# Case Study: A Nanobody on the Surface of Rpo7

The target is DNA-directed RNA polymerase subunit Rpo7 from Candidatus Thermoplasmatota, and the binder is a nanobody.

Target sequence: MGEDLEAVSSKIVQETFEGTMDKQDGLILVAENVERIGEGKIIHGDGAIYQDVAFDALTFKPEQHEVIDGIICDVVEFGAFCHIGPLDALIHKSQIMDDHIVIDAENKRMEGRETKHSLKVGDVVRARIVTISLNEMNPRESKIGLTMRQPGMGKQEWRREDSQ

Starting nanobody sequence: QVQLVESGGGLVQAGGSLRLSCAASGFTSRIRYMRWYRQAPGKEREWVAAILRGGFAAYYADSVKGRFTISRDNAKNTVYLQMNSLKPEDTAVYYCNVAAKKRSPQIDDYWGQGTQVTVSA

Structure prediction before any mutation:
């Protein structure tokens, strides 16, 4: 019974919490090391056993000002979408580079007029998180805004020799 | 299977207003964003406005900022474009576009048939 209860508790915790989000802990990716706390309780009229548990969680919680690496997954007229792990973020066109940008949304690419620096789907970039609005009900609708207009950001080949 | 139906176009005098609608149906995949484009005779199609899933972030081309407002009704899967202070240069066929994930990592674009907007001087 203890073995069965531990396995059931682990499965229930994983099914209940993996893929959920809250604003304090972020997105729960993996729940593991489930430990039962105290004895199970039976609530009259319910017939179910209620068990307090503790568990470890691997989480993804984006933080303001955090520097991350991401992969460009779309280029549109207002910027570029970027995979930053389990969530997508947006780099607004004003935050991509210190240049006038010509965007070719049909071919999913953009280019700076003076620098000729380019960005396209598949490019690996470094960016800083500047805005966060997490959506607990639909985590994939969370709004994460990035900037690449700071020293050391953007594509590796964009880096100036002296790092600004 | 996927259908986008624009409506609300027509003839209006300069300074007038129109509200375009785009009803989306048949989407089983996750919609990422919805956009309006326009194409005047002899010109390239140009982007006008976009709204992200969730309905709270909207973006506009410089030529329409302050005059046009994009919005959506998630319950009806419908996006709207309120066009105020219309100018003759706004004359174009307006197209609705939906970007949705069909297969990871690919995003597919879906297009409507267009609705004509004509702004007389």
């Amino acid at each position: 019974m203890g073995e069965d209860l531990e396995a059931v508790s682990s499965k229930i915790v994983q099914e209940t919490f993996e893929g959920t989000m809250d604003k304090q802990d972020g997105l729960i990716l993996v729940a593991e090391n489930v430990e039962r706390i105290g004895e199970g309780k039976i609530i009259h009229g319910d017939g179910a056993i209620y068990q307090d548990v503790a568990f470890d969680a691997l989480t993804f919680k984006p933080e303001q000002h955090e520097v991350i690496d991401g992969i460009i997954c779309d280029v549109v007229e207002f910027g570029a979408f970027c995979h930053i792990g389990p969530l997508d973020a947006l780099i607004h066109k004003s935050q991509i580079m210190d240049d006038h940008i010509v965007i070719d949304a049909e071919n999913k690419r953009m280019e700076g007029r003076e620098t000729k620096h380019s960005l396209k789907v598949g490019d690996v970039v470094r960016a800083r998180i500047v805005t966060i609005s997490l959506n607990e009900m639909n985590p994939r609708e969370s709004k994460i805004g990035l900037t690449m207009r700071q020293p050391g950001m953007g594509k590796q080949e964009w880096r100036r020799e002296d790092s600004q | 299977q996927v259908q986008l139906v624009e409506s609300g176009g027509g003839l209006v005098q300069a300074g007038g207003s129109l509200r375009l609608s785009c009803a989306a149906s048949g989407f089983t995949s996750r919609i990422r964003y919805m956009r309006w484009y326009r194409q005047a005779p002899g010109k390239e199609r140009e982007w006008v406005a976009a709204i992200l899933r969730g309905g709270f972030a909207a973006y506009y081309a410089d030529s329409v900022k302050g005059r046009f407002t994009i919005s959506r009704d998630n319950a009806k899967n419908t996006v709207y474009l309120q066009m105020n202070s219309l100018k003759p240069e706004d004359t174009a066929v307006y197209y609705c576009n939906v970007a949705a994930k069909k297969r990871s990592p690919q995003i597919d674009d879906y297009w409507g048939q267009g609705t004509q907007v004509t702004v007389s001087a």

Residues are numbered sequentially along each chain as shown. The structures and the effects on binding are both computed estimates, and none has been tested by experiment.

## The K143 edge and the third loop

The first variant combined A57E and S104P. In the starting nanobody, A57 in the second binding loop (CDR2) made only slight contact with target K143, while S104 in the third loop (CDR3) had no steady partner. With the starting design as the point of comparison, the predicted binding outcome for A57E with S104P was a gain, and the variant became the incumbent. E57 now lay against K143, where its negative charge plausibly suited the lysine. P104 still had no steady contact, so its share of the gain is unknown.

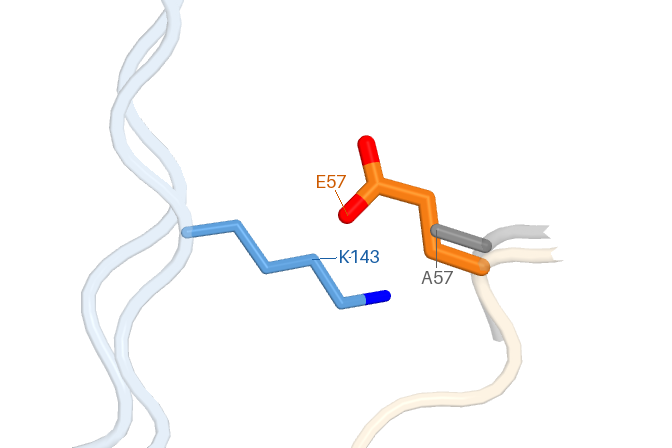
Close-up of A57E, with the old side chain in gray, the new one in orange and target K143 in blue. Dashes in these pictures mark polar contacts in a single prediction; the discussion ignores those that don't recur across predictions.

## Rings and charges around the first loop

The next variant paired Y33W, in the first loop (CDR1), with Y59F, in CDR2. Y33 hydrogen-bonded to target D74 and lay against V76 and F81; Y59 contacted F78, L90 and H92. Together, the two replacements were predicted to hurt binding badly, and the incumbent stayed in place. The model gave no reliable placement for either new side chain. Tryptophan is bulkier than tyrosine and lacks its hydroxyl, so a poorer fit beside D74 is one possible reason.

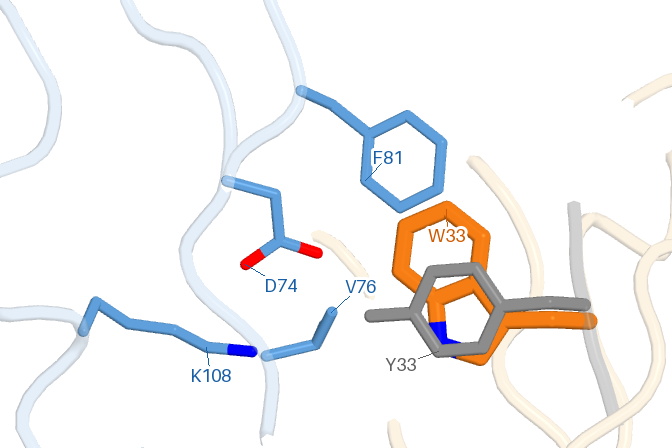
Close-up of Y33W, with target residues D74, V76, F81 and K108.

R32K and R35S came next, both in CDR1. In the incumbent, R32 formed a salt bridge with target D88, and R35 formed one with E77. Predicted binding by this variant trailed that of the incumbent, which was kept. K32 preserved the bridge to D88 and also touched F81, but S35 had no steady contact. Hydrogen bonds from Y33 to D74 and from Y37 to E77 disappeared too, as did E57's contact with K143. Serine has no charge to offer E77, which probably contributed to the loss.

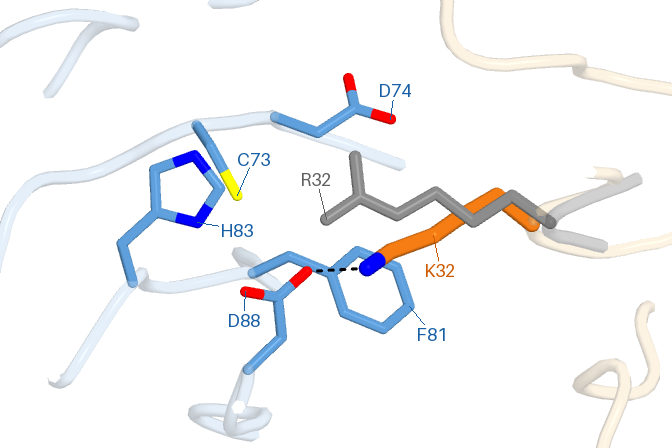
Close-up of R32K, with target residues C73, D74, F81, H83 and D88.

Position 35 changed again in the variant carrying R35V and E57D. R35 was still bridging target E77, and E57 still lay against K143. Here is what the pair did to the modelled binder: it lowered expected affinity by a wide margin, so neither replacement was carried forward. Neither new side chain could be placed reliably. Valine is uncharged and cannot replace arginine's salt bridge with E77; aspartate keeps the charge of glutamate on a shorter side chain. The two effects cannot be separated.

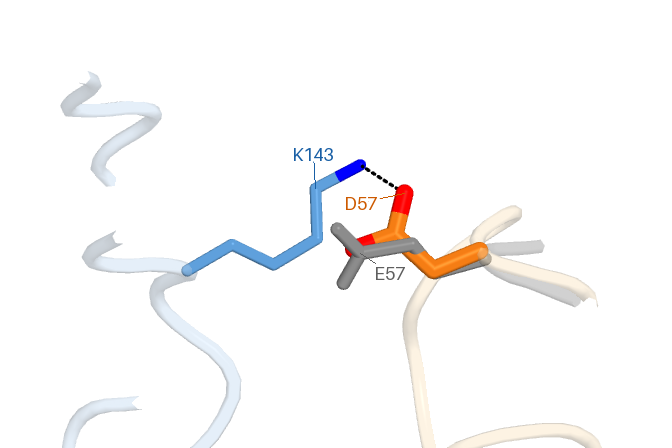
Close-up of E57D, with target residue K143.

Another variant joined R32K to I107P. R32 bridged target D88, and I107, in CDR3, lay against D74. The variant's predicted binding to the target was weaker than that of the incumbent, which remained the basis for further changes. The whole binder shifted in the model. K32 now bridged D74 instead of D88, P107 lost its steady contact, and R30 no longer sat near the like-charged R140. Lysine preserved the positive charge at position 32, so the loss may owe more to the altered placement than to charge itself.

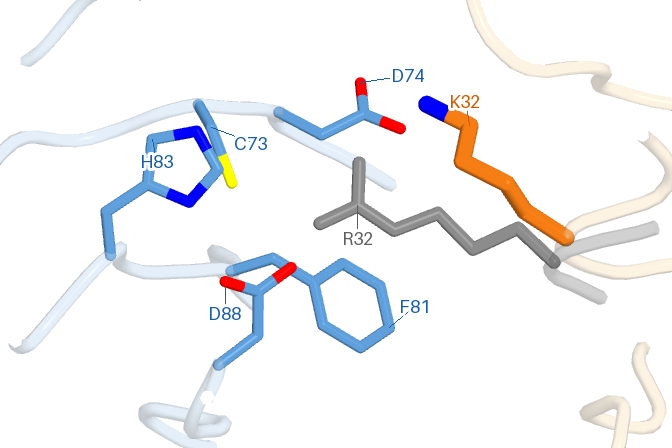
Close-up of R32K in the variant with I107P, with target residues C73, D74, F81, H83 and D88.

Y33V and Y59V then replaced both tyrosines with a smaller aliphatic residue. Y33 still offered its hydrogen bond to target D74 and its contacts with V76 and F81, and Y59 its contacts with F78, L90 and H92. Measured against the incumbent, the predicted binding outcome for Y33V with Y59V was a heavy loss, and the incumbent was retained. Neither valine had a dependable modelled position. Valine has neither an aromatic ring nor a hydroxyl, so both kinds of interaction were probably weakened, though the contribution of each position remains unresolved.

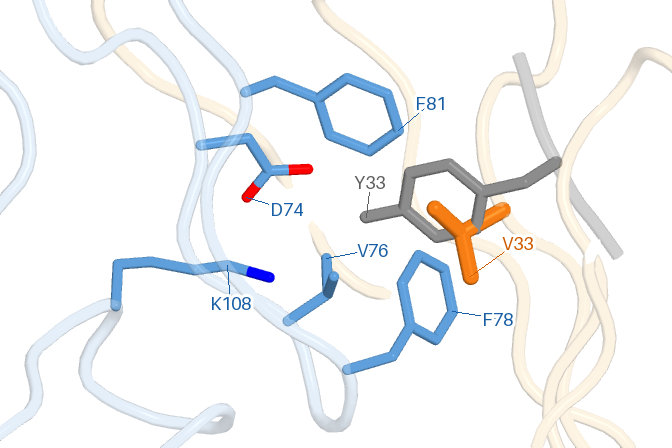
Close-up of Y33V, with target residues D74, V76, F78, F81 and K108.

## The second loop and its neighbors

In the variant with L52F and F56I, both changes fell in CDR2. L52 lay against target F78 and F81, whereas F56 made only passing contact with K143. Consider the two together: they were predicted to hurt binding severely, and the incumbent stood. The model did not place either new side chain with confidence. Phenylalanine is larger than leucine, so crowding near F78 and F81 is a reasonable suspicion, but this variant alone could not separate L52F from F56I.

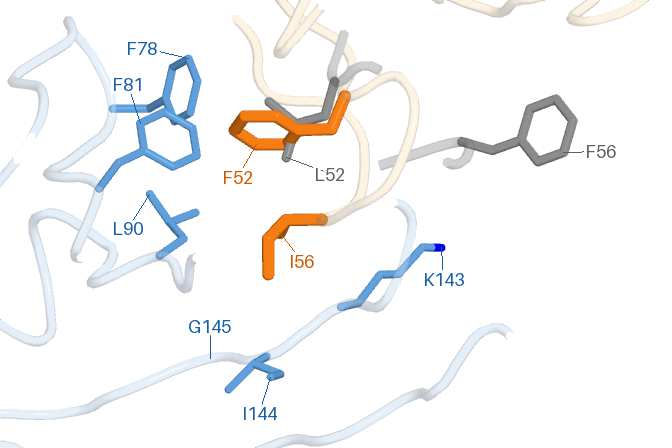
Close-up of L52F and F56I, with target residues F78, F81, L90, K143, I144 and G145.

F56G and P105L linked CDR2 with CDR3. F56 still had only a marginal contact with target K143, and P105 had no steady one. Predicted binding by this variant surpassed that of the incumbent, and both replacements were carried forward. G56 touched K143 no more firmly than F56 had, but L105 now lay against C73. The backbones of G55 and P104 also gained hydrogen bonds to K143 and H83, respectively. Leucine's nonpolar side chain plausibly suited the surface at C73, although the gain belongs to the pair.

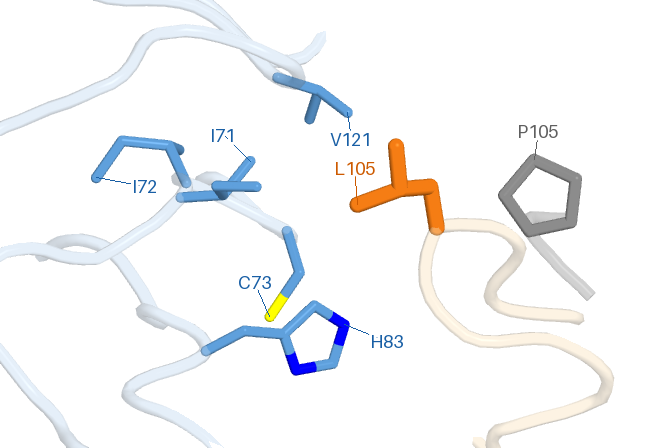
Close-up of P105L, with target residues I71, I72, C73, H83 and V121.

L52F returned alongside P104L. In the new incumbent, L52 contacted target F78 and F81, and the backbone of P104 hydrogen-bonded to H83. Here is what the combination did in the model: it lowered expected affinity sharply, leaving the incumbent unchanged. F52 still touched both phenylalanines, and L104 lay against H83. Elsewhere, R53 lost its contact with E141 and G55 its backbone hydrogen bond to K143. The larger ring at position 52 may have disturbed the surrounding loop even while keeping its own contacts.

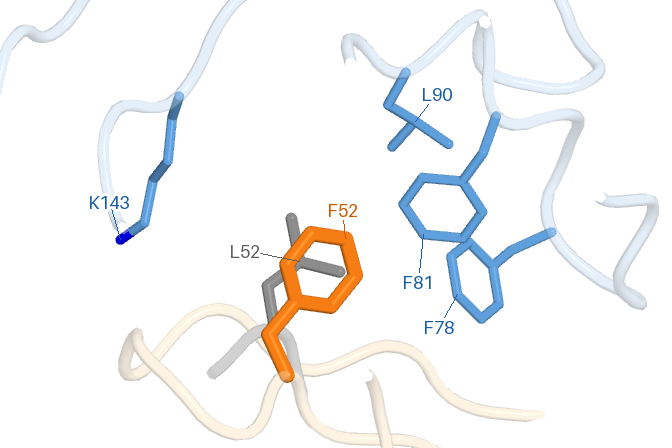
Close-up of L52F in the variant with P104L, with target residues F78, F81, L90 and K143.

## Loop tips and the ring at position 59

S29D and G54S altered the tips of CDR1 and CDR2. S29 had no steady target contact, and G54 only brushed E141. This variant's predicted binding was on par with that of the incumbent, which was not replaced. D29 remained without a partner, while S54 settled against E141. The backbone hydrogen bonds from G55 to K143 and from P104 to H83 were lost. The new contact and the lost ones may have offset each other.

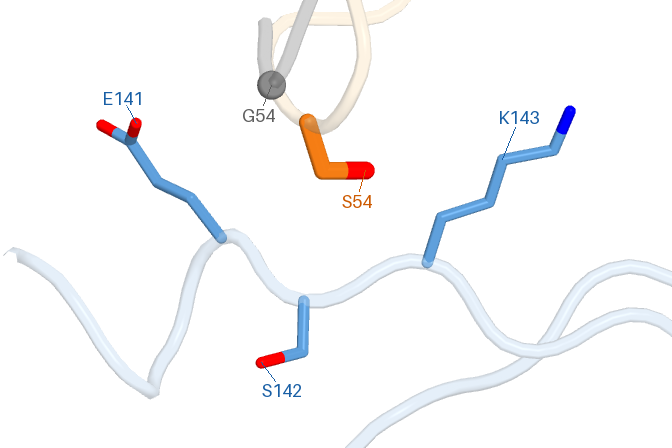
Close-up of G54S, with target residues E141, S142 and K143.

The variant with G55S and Y59G also changed CDR2. The backbone of G55 hydrogen-bonded to target K143, and Y59 lay against F78, L90 and H92. Relative to the incumbent, the predicted binding outcome for G55S with Y59G was a large loss, so both replacements were dropped. S55 contacted K143, but G59 had no steady contact. Glycine has no side chain with which to fill the space of a tyrosine ring, and that is the likelier source of the damage.

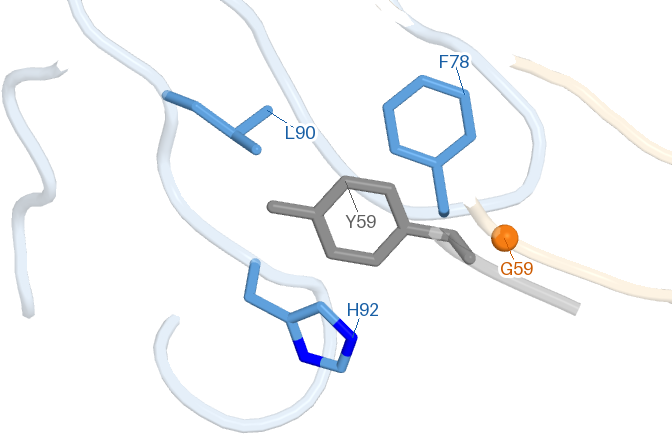
Close-up of Y59G, with target residues F78, L90 and H92.

S29Y and P104L followed. S29 had no steady target contact, while P104 offered its backbone hydrogen bond to H83. Taken together, these replacements were predicted to leave binding essentially unchanged, and the incumbent was kept. Y29 found no steady partner. L104 exchanged the hydrogen bond for side-chain contact with H83, and L105 gained contacts with V121 and G122, while R53 lost its contact with E141. Leucine's nonpolar contact may have made up for the missing hydrogen bond.

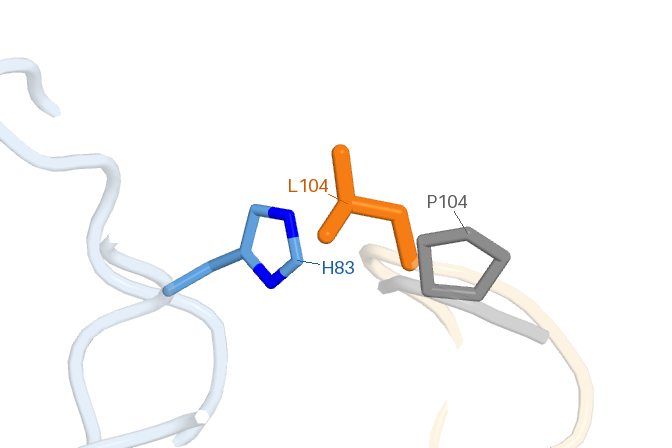
Close-up of P104L, with target residue H83.

## From the D88 bridge to the E141 loop

R32H and L52F were tried together. R32 touched target F81 and bridged D88, and L52 contacted F78 and F81. Predicted binding by this variant fell short of the incumbent's, and the incumbent held its place. H32 kept the contact with F81 but not the salt bridge. F52 touched F81 and K143 but no longer F78. Histidine is less reliably charged than arginine, which could explain the missing bridge; the larger ring at position 52 may also have contributed.

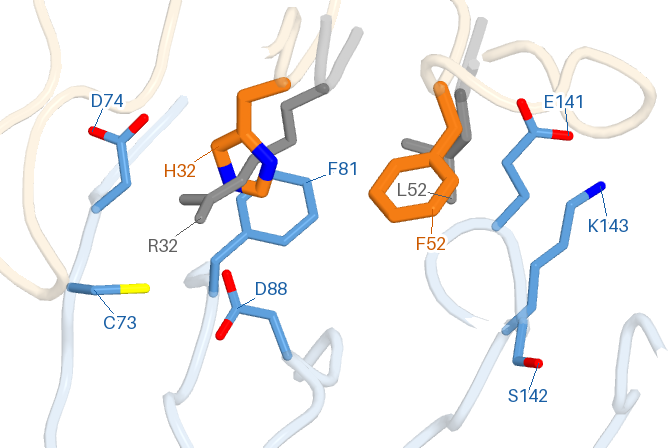
Close-up of L52F and R32H, with target residues C73, D74, F81, D88, E141, S142 and K143.

The variant with S29V and R53N concerned one residue without a steady contact and one with a clear partner: R53, in CDR2, formed a salt bridge with target E141. Here is what the pair did to the modelled binder: it kept expected affinity about the same, and the incumbent was not replaced. V29 made no steady contact, and N53 only grazed E141 and K143. Asparagine carries no charge, so the bridge to E141 appears to have contributed little overall.

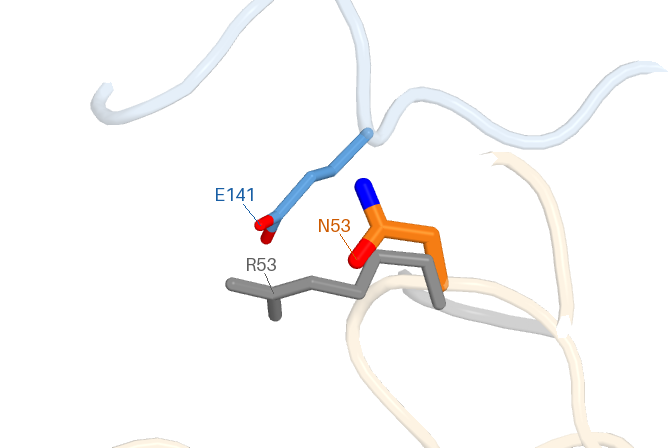
Close-up of R53N, with target residue E141.

R35Y was combined with P104S. R35 bridged target E77, and P104 held its backbone hydrogen bond to H83. The variant's predicted binding was far weaker than that of the incumbent, which stayed unchanged. Neither new side chain had a dependable position. Tyrosine is bulky and lacks arginine's positive charge, so the loss of the attraction to E77 is a likely cause, though P104S may have played a part.

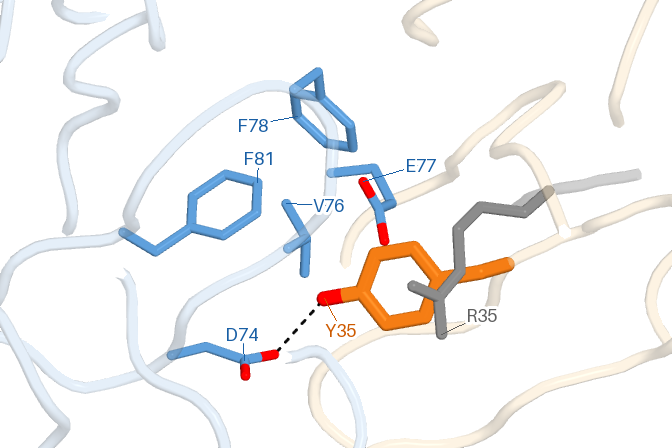
Close-up of R35Y, with target residues D74, V76, E77, F78 and F81.

## The third loop beside C73 and D74

Y59F appeared again, this time with L105H. Y59 lay against target F78, L90 and H92, and L105 against C73. Compared with the incumbent, the predicted binding outcome was a wash, and neither replacement was adopted. F59 kept all three contacts, which suggests that the ring mattered more than the hydroxyl. H105 exchanged its contact with C73 for a hydrogen bond to H83. Contacts from Y33 and I107 to D74, and from R53 to E141, were lost without a clear predicted cost.

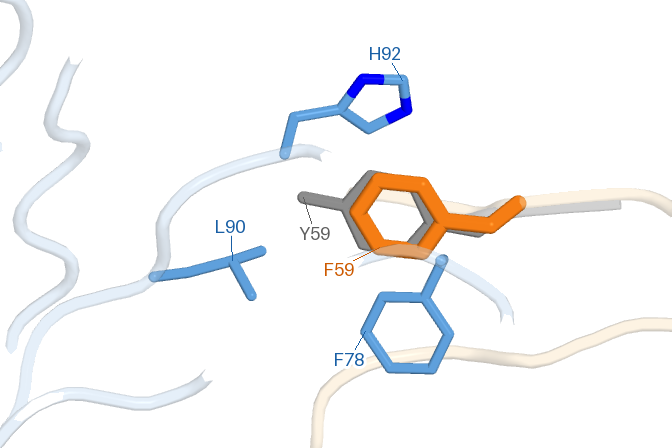
Close-up of Y59F, with target residues F78, L90 and H92.

G55T and I107T were paired next. The backbone of G55 hydrogen-bonded to target K143, and I107 lay against D74. Together, the replacements were predicted to help binding, and the variant became the new incumbent. T55 now lay against K143, E57 formed a salt bridge with that lysine, and T107 added a hydrogen bond to D74 while staying in contact with it. R53 lost its contact with E141. Threonine's hydroxyl suits a polar partner such as D74 better than isoleucine's purely nonpolar side chain, but the gain cannot be assigned to one replacement.

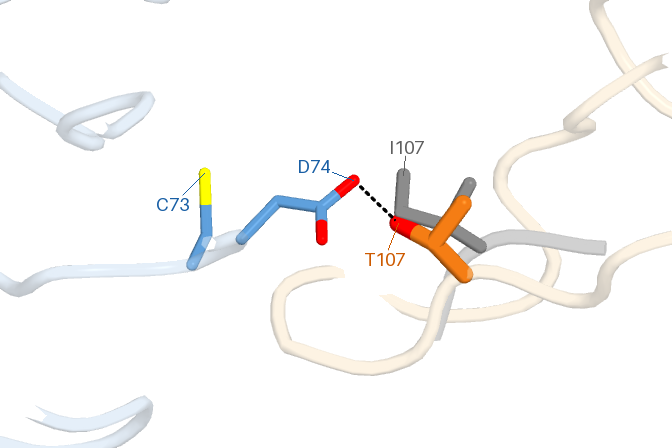
Close-up of I107T, with target residues C73 and D74.

## The assembled interface

This last variant was the best overall, with predicted binding far stronger than that of the starting design. It carried G55T, F56G, A57E, S104P, P105L and I107T.

Final nanobody sequence: QVQLVESGGGLVQAGGSLRLSCAASGFTSRIRYMRWYRQAPGKEREWVAAILRGTGEAYYADSVKGRFTISRDNAKNTVYLQMNSLKPEDTAVYYCNVAAKKRPLQTDDYWGQGTQVTVSA

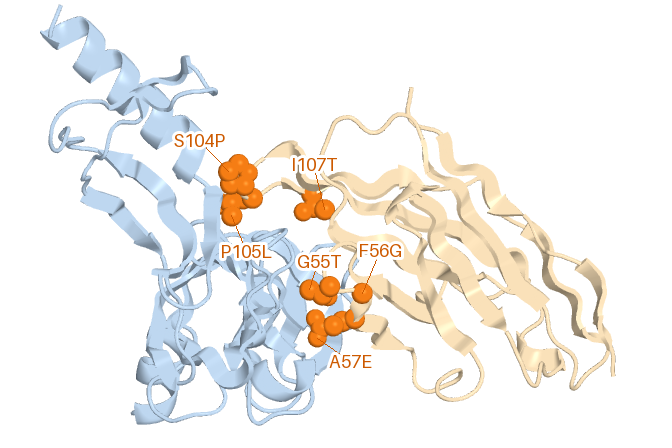
The whole final complex, with the target in pale blue, the binder in pale orange and the side chains that differ from the start as orange spheres.

## What this target wants from a binder

The predictions favor a nanobody that matches the target's charges and fits closely around its phenylalanines. At position 35, arginine faces target E77; serine, valine and tyrosine all accompanied losses, always alongside another change. At position 32, arginine reaches D88 and D74. Lysine and histidine both appeared in weaker variants, so positive charge alone may not be enough.

Y33 is best kept beside D74, V76 and F81, since variants with tryptophan or valine there fared much worse. Position 59 favors an aromatic ring against F78, L90 and H92: phenylalanine was tolerated in one pairing, while valine and glycine accompanied heavy losses. At position 52, leucine suits the space near F78 and F81. Phenylalanine there was part of a losing variant each time, including one whose partner, P104L, was tolerated in another pairing.

Near K143, the predictions favor glutamate at position 57, with threonine at 55 and glycine at 56 as compatible neighbors. Near D74, threonine at 107 offers both contact and a hydrogen bond, whereas proline there accompanied a loss. Position 105 can be leucine, against I71 and C73, or apparently histidine. Positions 29, 53 and 54 look more permissive, which makes them poor places to expect large gains. The main things to avoid are removing the charge at 35, losing the ring at 59 and enlarging the side chain at 52.